# Interface mutations in a nanobody designed against a nucleotidyltransferase domain

The target was a PII-uridylyltransferase/glutamine-synthetase adenylyltransferase domain-containing protein from an Actinomycetes bacterium.

Target sequence: MRERIERERVKPPEAAKFHFKLGIGSLADVQFAVELSLMRHGSARPEIRSRRTLEAIDRLAAAKLMTGSAARDLGEAFVFCTDVKNALEMDRRVHADAVPPAHDDQTALARRLGYEEYPRQSFIDDYLRVTRRARRAMERVFSEETAPA

Starting nanobody: QVQLQESGGGLVQPGGSLRLSCAASGFTIIINVMGWFRQAPGKEREFVAASRLSSGSTNYADSVKGRFTISTDNAKNTVYLQMNSLNSGDTAVYYCAAGRGRYYASPRQERYDYWGQGTQVTVSS

Backbone model:
Amino acid sequence: MRERIERERVKPPEAAKFHFKLGIGSLADVQFAVELSLMRHGSARPEIRSRRTLEAIDRLAAAKLMTGSAARDLGEAFVFCTDVKNALEMDRRVHADAVPPAHDDQTALARRLGYEEYPRQSFIDDYLRVTRRARRAMERVFSEETAPA
Amino acid sequence: QVQLQESGGGLVQPGGSLRLSCAASGFTIIINVMGWFRQAPGKEREFVAASRLSSGSTNYADSVKGRFTISTDNAKNTVYLQMNSLNSGDTAVYYCAAGRGRYYASPRQERYDYWGQGTQVTVSS
């Protein structure tokens, strides 16, 4: 099961690093962790069910079916990646799934997201930290949900 | 949706110390930054300190650097302000603030979406 999931998430290196929909620690990782937990617990605990990802994370944490740290890391990645997506899609010429590679485009994106001092570097540092933490949280959720009871 | 509750204000002598606390409740998963602002009578609300919850990075107003320390307990969704070496210029109502915008511990109050009711700090000689 874990091997199948990892195969399904492999992408070209450039896209995988900064692909906020499908890359490491991206929206797909968050969605997977939440959907796995809802699948395992939703019948017995219907109060956790939600079609809204952040609401589901909040309910899973409140039910103690997800640790507070995992919920925060997954929630932060969801909000961060969604903010990046929305900032890029405010330019209606382009639907985007990844951070643009050019440094000037990254700087403009970072300023649009509210970064002020060292905007490009601050944004990239946050992107990498947020997505790494989310991948680790997803892997922990996967391990816990597949462990013997 | 998010409620902020300050505590720890009071009366203190010059040179003394106080510790303020602010607990967030409700839908707190969306909060990425928490901080403190203050307002003295007849003055505009001004920035004191803020911390990003995920990284722990901080920002301080120049007037409080070295005297005040912001810290967080993410398990309790709580931010603290340790205030040392207080002087009469620190007398104000202190407000806790929290925000979703999030990527810099911003000194700008418009970047904060949620506010507490305030707690009075009075430094009297």

The site was largely helical and rich in charged residues. Initially, the nanobody's CDR1 lay against target Leu54, Ile57 and Asp58, CDR2 met Glu76 and Asp126, and CDR3 reached Phe80, Asp83 and a loop carrying Glu116. Numbering is sequential along each chain, without an antibody scheme. All structures and outcomes described here were computed, and none was measured experimentally.

## 1. N32L and Y104A

Two mutations were made to the binder, N32L and Y104A, and the predicted outcome was an improvement. In CDR1, Asn32 had only grazed target Glu76 and Val79, whereas leucine packed against both, plausibly suiting the nonpolar valine. In CDR3, Ala104 gave up the tyrosine's contact with target Glu116 and lightly touched Gly114 and Tyr115. Although two hydrogen bonds to target Arg72 were lost, this variant became the current lead.

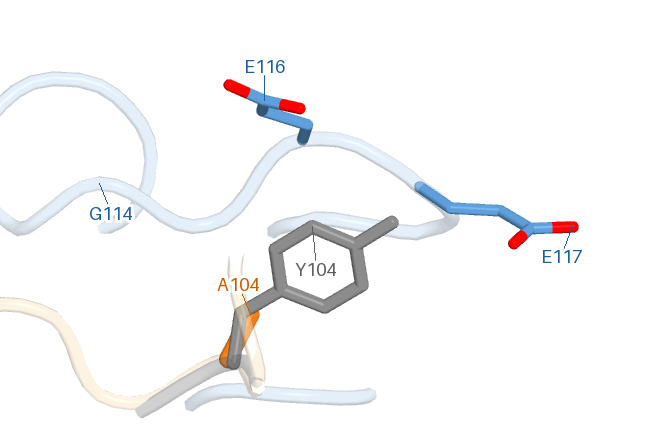
Y104A near target Gly114, Glu116 and Glu117, with the old side chain in gray, the new in orange and target residues in blue. Only one of the repeated predictions is pictured each time, with dashes for its possible hydrogen bonds; the discussion ignores those that don't recur across predictions.

## 2. R100D and G101P

In the model, R100D with G101P appeared to hurt binding severely. Binder Arg100 had formed a salt bridge with target Asp83, while Gly101 brushed Asp83 and Leu113. The variant could not be placed reliably. Charge repulsion or a proline-stiffened CDR3 could have been responsible.

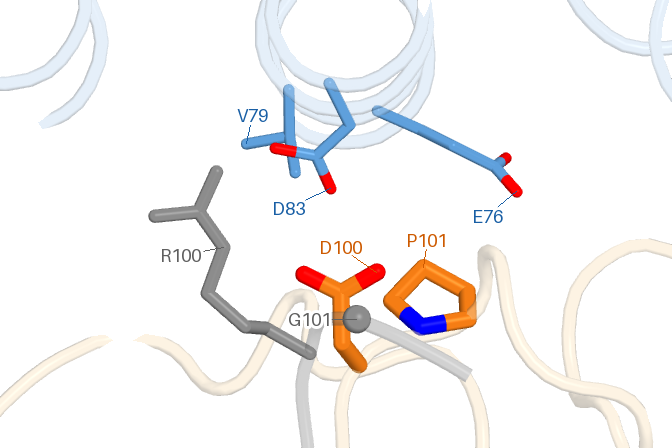
R100D and G101P laid onto the earlier pose, near target Glu76, Val79 and Asp83.

## 3. R52L and Y103F

Predicted binding by the R52L/Y103F variant trailed that of the current lead. Binder Arg52, in CDR2, had paired with target Asp126 despite the nearby positive charge of Arg129, and Tyr103 had only skimmed Leu113. No dependable pose emerged, but leucine cannot form that salt bridge, which may explain the decline.

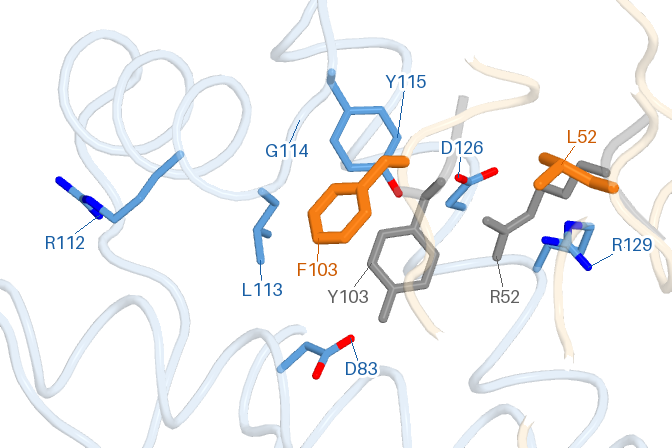
R52L and Y103F, with target Leu113, Asp126 and Arg129.

## 4. F27R and L32I

The pairing of F27R and L32I was flagged for lower predicted affinity. Binder Phe27 had rested on target Leu54, Glu55 and Asp58, and Leu32 on Glu76 and Val79. The new arrangement was uncertain. Arginine might complement the acids, but it lacks the ring that covered Leu54, and isoleucine's earlier branch may fit less well.

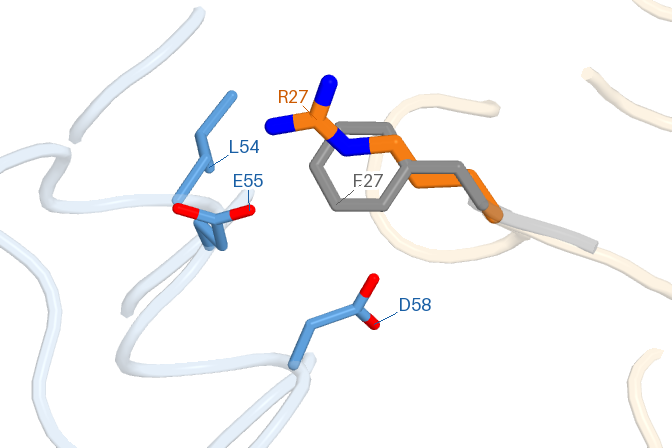
F27R beside target Leu54, Glu55 and Asp58.

## 5. S54D and G101Y

The S54D/G101Y variant probably bound far worse, according to the prediction. Binder Ser54 had hydrogen-bonded to target Glu76, which an aspartate would tend to repel. Tyrosine also added bulk where Gly101 had just reached target Asp83 and Leu113. Without a trustworthy pose, neither explanation could be confirmed.

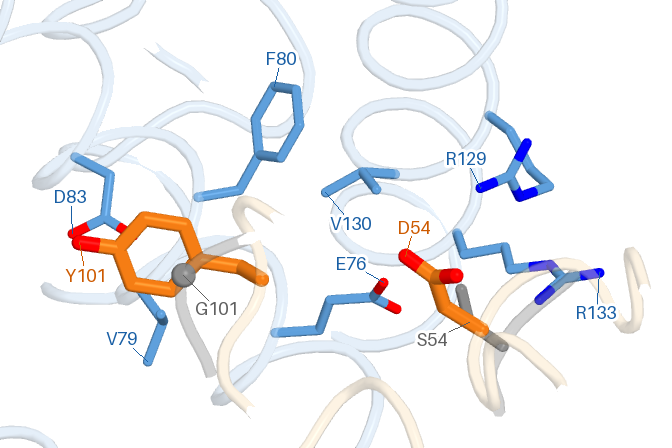
S54D and G101Y laid onto the earlier pose, near target Glu76, Phe80 and Asp83.

## 6. S55T and R100E

The binder next received S55T and R100E, and the predicted result was a large improvement. Ser55 had grazed target Arg129 and Arg133, and threonine grazed only Arg129. Glu100 surrendered the salt bridge to target Asp83 and made no stable contact. Meanwhile, binder Tyr103 gained packing against target Glu76, Asp126 and Val130, suggesting that the benefit came indirectly from a reseated CDR3.

This variant became the current lead. Its tolerance of an acid at position 100 pointed toward proline as the likelier problem in round 2.

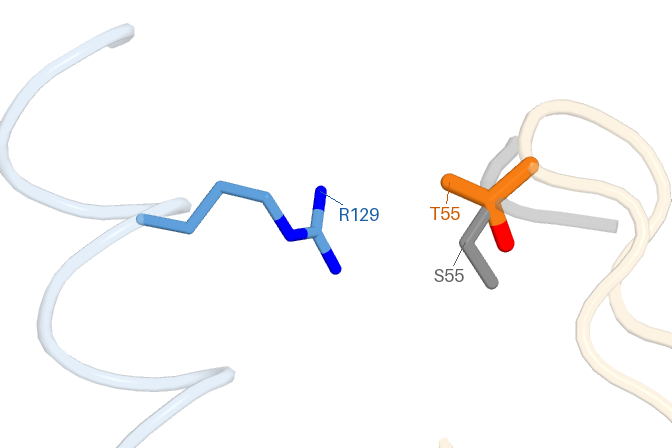
S55T near target Arg129, with the old binder laid onto the new pose.

## 7. I29L and R111G

Modelling suggested that I29L with R111G hurt binding greatly. Binder Arg111, in CDR3, had formed a salt bridge with target Asp83 and both packed on Leu113 and hydrogen-bonded to its backbone. Glycine retained none of this. Leu29 kept the isoleucine's contacts with target Ile57 and Asp58 but exchanged Leu54 for Ala71. The pose shifted, and new CDR2 contacts apparently failed to offset the packing lost by binder Phe27 and Tyr103.

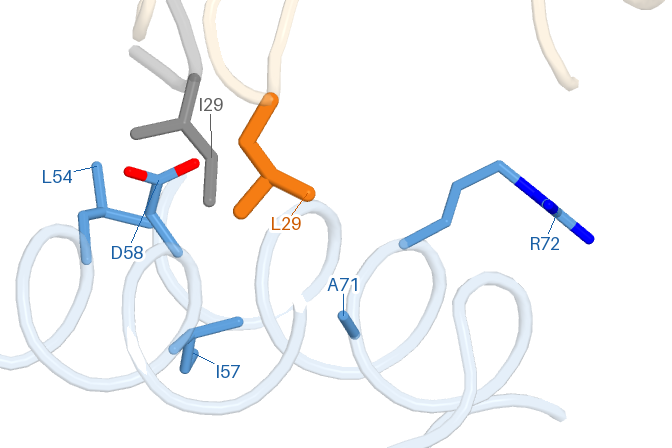
I29L among target Leu54, Ile57, Asp58 and Ala71.

## 8. L32E and S106Y

Computed binding by the L32E/S106Y variant fell far below that of the current lead, and its placement was unresolved. Glutamate would bring a like charge toward target Glu76, where Leu32 had packed against that residue and Val79. Tyrosine may also have been too large where binder Ser106 had nestled against target Gly114.

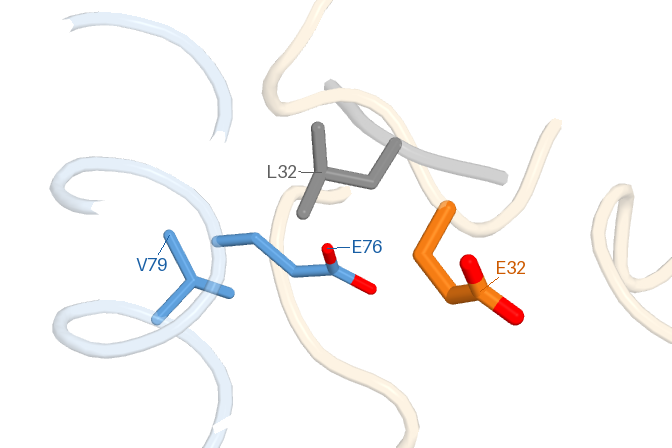
L32E beside target Glu76 and Val79.

## 9. R102H and S106R

For R102H with S106R, predicted affinity was sharply down. Binder Arg102 had formed a salt bridge with target Asp83, which the shorter, mostly neutral histidine scarcely reached. Arg106 kept the serine's contact with target Gly114, adding packing on Leu113 and a hydrogen bond to the Arg112 backbone. However, the pose moved and binder Ile29 left target Leu54, so these additions did not appear to compensate.

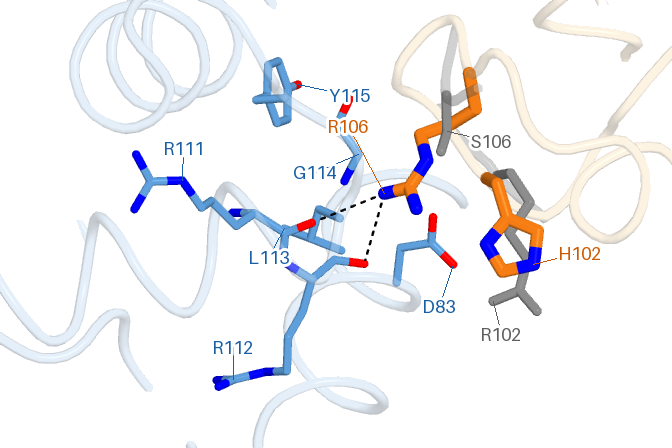
R102H and S106R, with target Asp83, Arg112, Leu113 and Gly114.

## 10. I29T and R111T

The I29T/R111T variant was expected to bind much more weakly, and no credible pose was found. Threonine at position 29 offered less nonpolar surface than isoleucine to target Leu54 and Ile57. At binder position 111, it lacked the charge and reach with which arginine had engaged target Asp83 and Leu113.

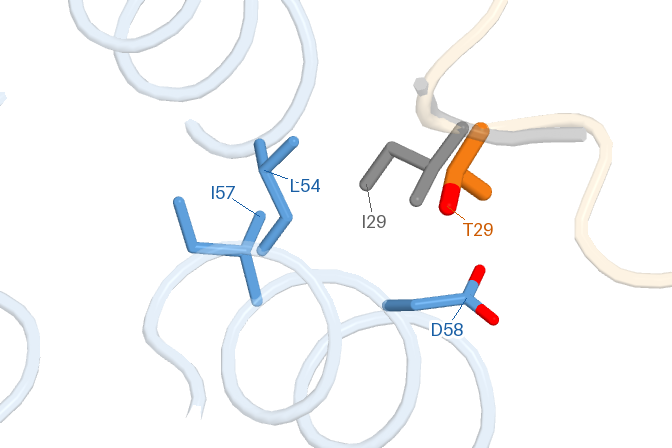
I29T laid onto the earlier pose, near target Leu54, Ile57 and Asp58.

## 11. I29T and R111Q

When I29T was combined with R111Q, the predicted outcome was a large decline, again without a settled pose. Glutamine can donate hydrogen bonds but cannot replace the salt bridge to target Asp83. Because both rounds included I29T, poorer packing on target Leu54 and Ile57 remained a possible cause as well.

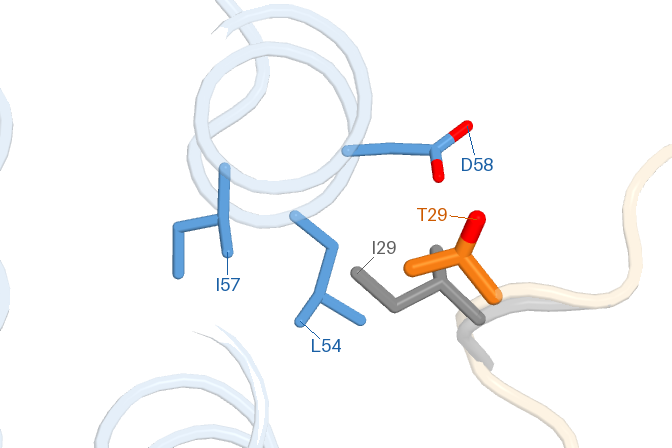
I29T laid onto the earlier pose, beside target Leu54, Ile57 and Asp58.

## 12. L32F and Y103Q

L32F with Y103Q seemed, in the model, to damage binding badly. Binder Tyr103 had packed on target Glu76, Phe80, Asp126 and Val130 and hydrogen-bonded to Arg129, a broad role that glutamine could hardly fill. Phenylalanine may also have crowded Leu32's place against target Glu76 and Val79, although the variant's position was too uncertain to tell.

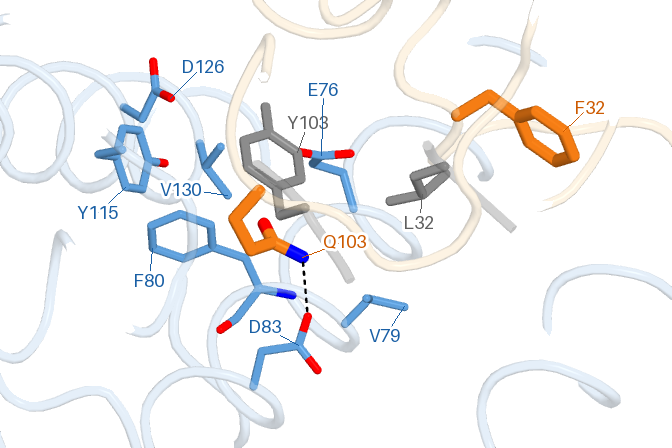
L32F and Y103Q, with target Glu76, Val79, Phe80, Asp126 and Val130.

## 13. A104Y and R111Y

Predicted binding by the A104Y/R111Y variant lagged far behind that of the current lead, and it yielded no reliable complex. Restoring Tyr104 added bulk where alanine now packed on target Gly114 and Tyr115. Tyrosine at binder position 111 removed the positive charge facing target Asp83, as had every replacement tried there.

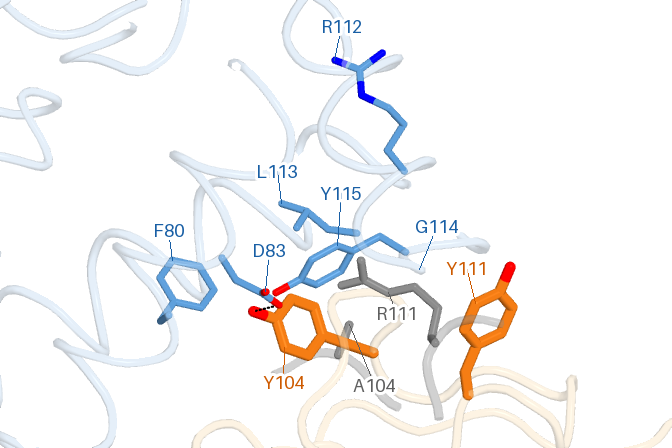
A104Y and R111Y, with target Asp83, Leu113, Gly114 and Tyr115.

## 14. N59V and P107S

With N59V and P107S, predicted affinity went up. In CDR2, Val59 only brushed target Glu116, as asparagine had. In CDR3, Pro107 had packed against Glu116, whereas serine hydrogen-bonded to it through both backbone and side chain. Proline lacks these donors, making P107S the likelier contributor, though it was not tested alone. Binder Arg111 also gained a hydrogen bond to the target's Arg112 backbone, and the variant became the current lead.

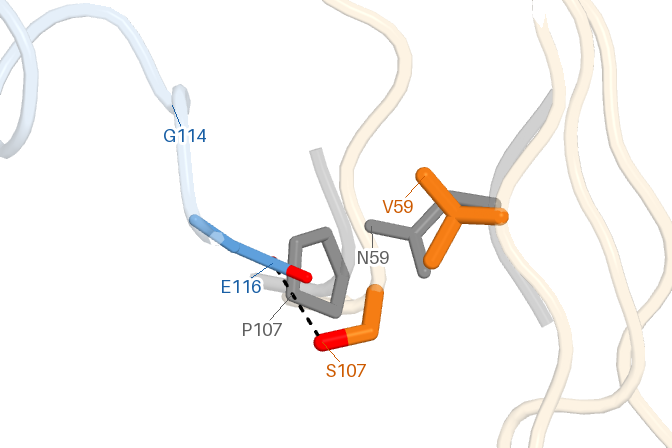
N59V and P107S near target Gly114 and Glu116.

## 15. L32S and Y103W

The L32S/Y103W variant probably bound far less well, as modelled. Ser32 merely skimmed target Val79, losing the leucine's packing there and on Glu76. Trp103 still lay against target Glu76 and Phe80 but lost the tyrosine's packing on Asp126 and Val130 and its hydrogen bonds to Glu76 and Arg129. Binder Arg102 also parted from target Asp83. An aromatic ring alone thus seemed unable to reproduce the tyrosine's role.

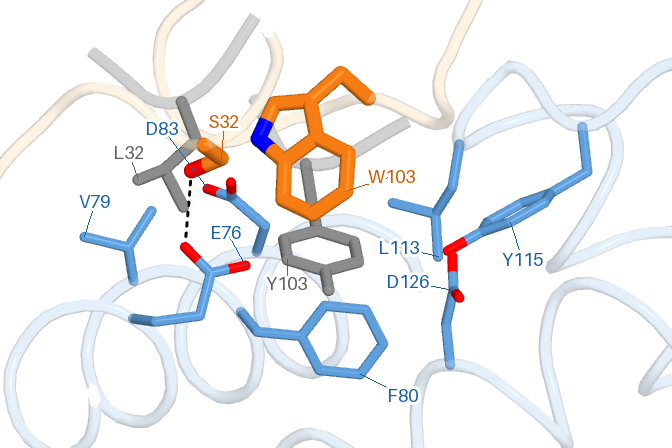
L32S and Y103W, with target Glu76, Val79, Phe80 and Asp126.

## 16. S106R and S107Y

The mutations S106R and S107Y produced a steep decline in predicted binding. Binder Ser106 had packed on target Gly114 and hydrogen-bonded to Glu116, whereas arginine found no lasting partner. Tyr107 kept a hydrogen bond to Glu116 but lost the backbone one. Although binder Arg108 gained a salt bridge to Glu116, Arg102 lost its bridge to Asp83, and Tyr103 left Asp126 and Val130. The larger side chains may have unseated CDR3.

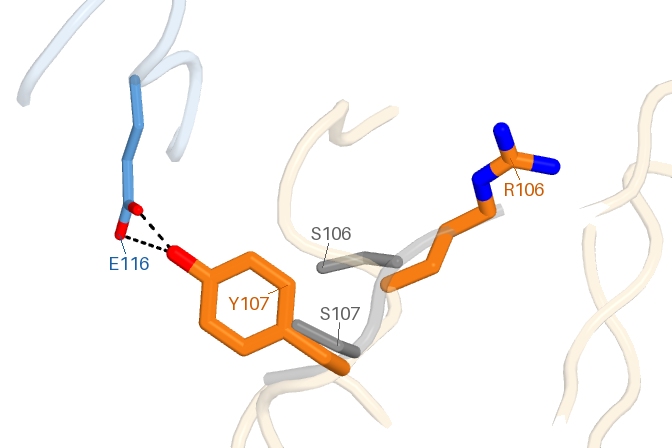
S106R and S107Y near target Glu116, with the old binder laid onto the new pose.

## What the predictions favored

The best design came from round 14 and carried N32L, S55T, N59V, R100E, Y104A and P107S. Its interface was modelled confidently, and it was predicted to bind far better than the starting nanobody.

Final nanobody: QVQLQESGGGLVQPGGSLRLSCAASGFTIIILVMGWFRQAPGKEREFVAASRLSTGSTVYADSVKGRFTISTDNAKNTVYLQMNSLNSGDTAVYYCAAGEGRYAASSRQERYDYWGQGTQVTVSS

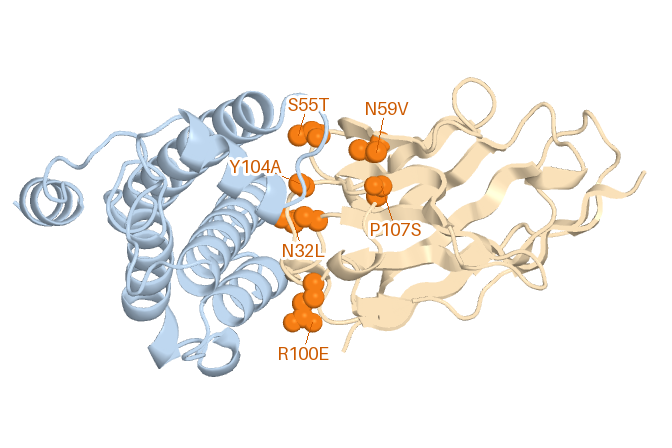
The final complex, with the target in pale blue, the binder in pale orange and side chains differing from the start as orange spheres.

Since mutations were always paired, preferences at individual positions remain inferences. In CDR1, the predictions favored nonpolar side chains: Phe27, Ile29 and Ile30 around target Leu54, and Leu32 against Glu76 and Val79. Along the target's acidic helical surface, they favored charge partners and hydrogen-bond donors, with binder Arg102 and Arg111 at Asp83, Arg52 at Asp126 and Ser54 at Glu76. Binder Tyr103 supplied both a ring and a hydroxyl across target Glu76, Phe80, Asp126, Arg129 and Val130. Against the target's Gly114–Glu116 loop, small residues were preferred: Ala104 for packing, and Ser106 and Ser107 for hydrogen bonding.

The predictions argued against acids facing target Glu76, replacing binder Leu32, Tyr103 or the arginines at 52, 102 and 111, and putting proline or bulk at 101 or large side chains beside the target loop. Not every salt bridge needed preserving, however, since the one from binder Arg100 was given up in the round with the largest predicted gain.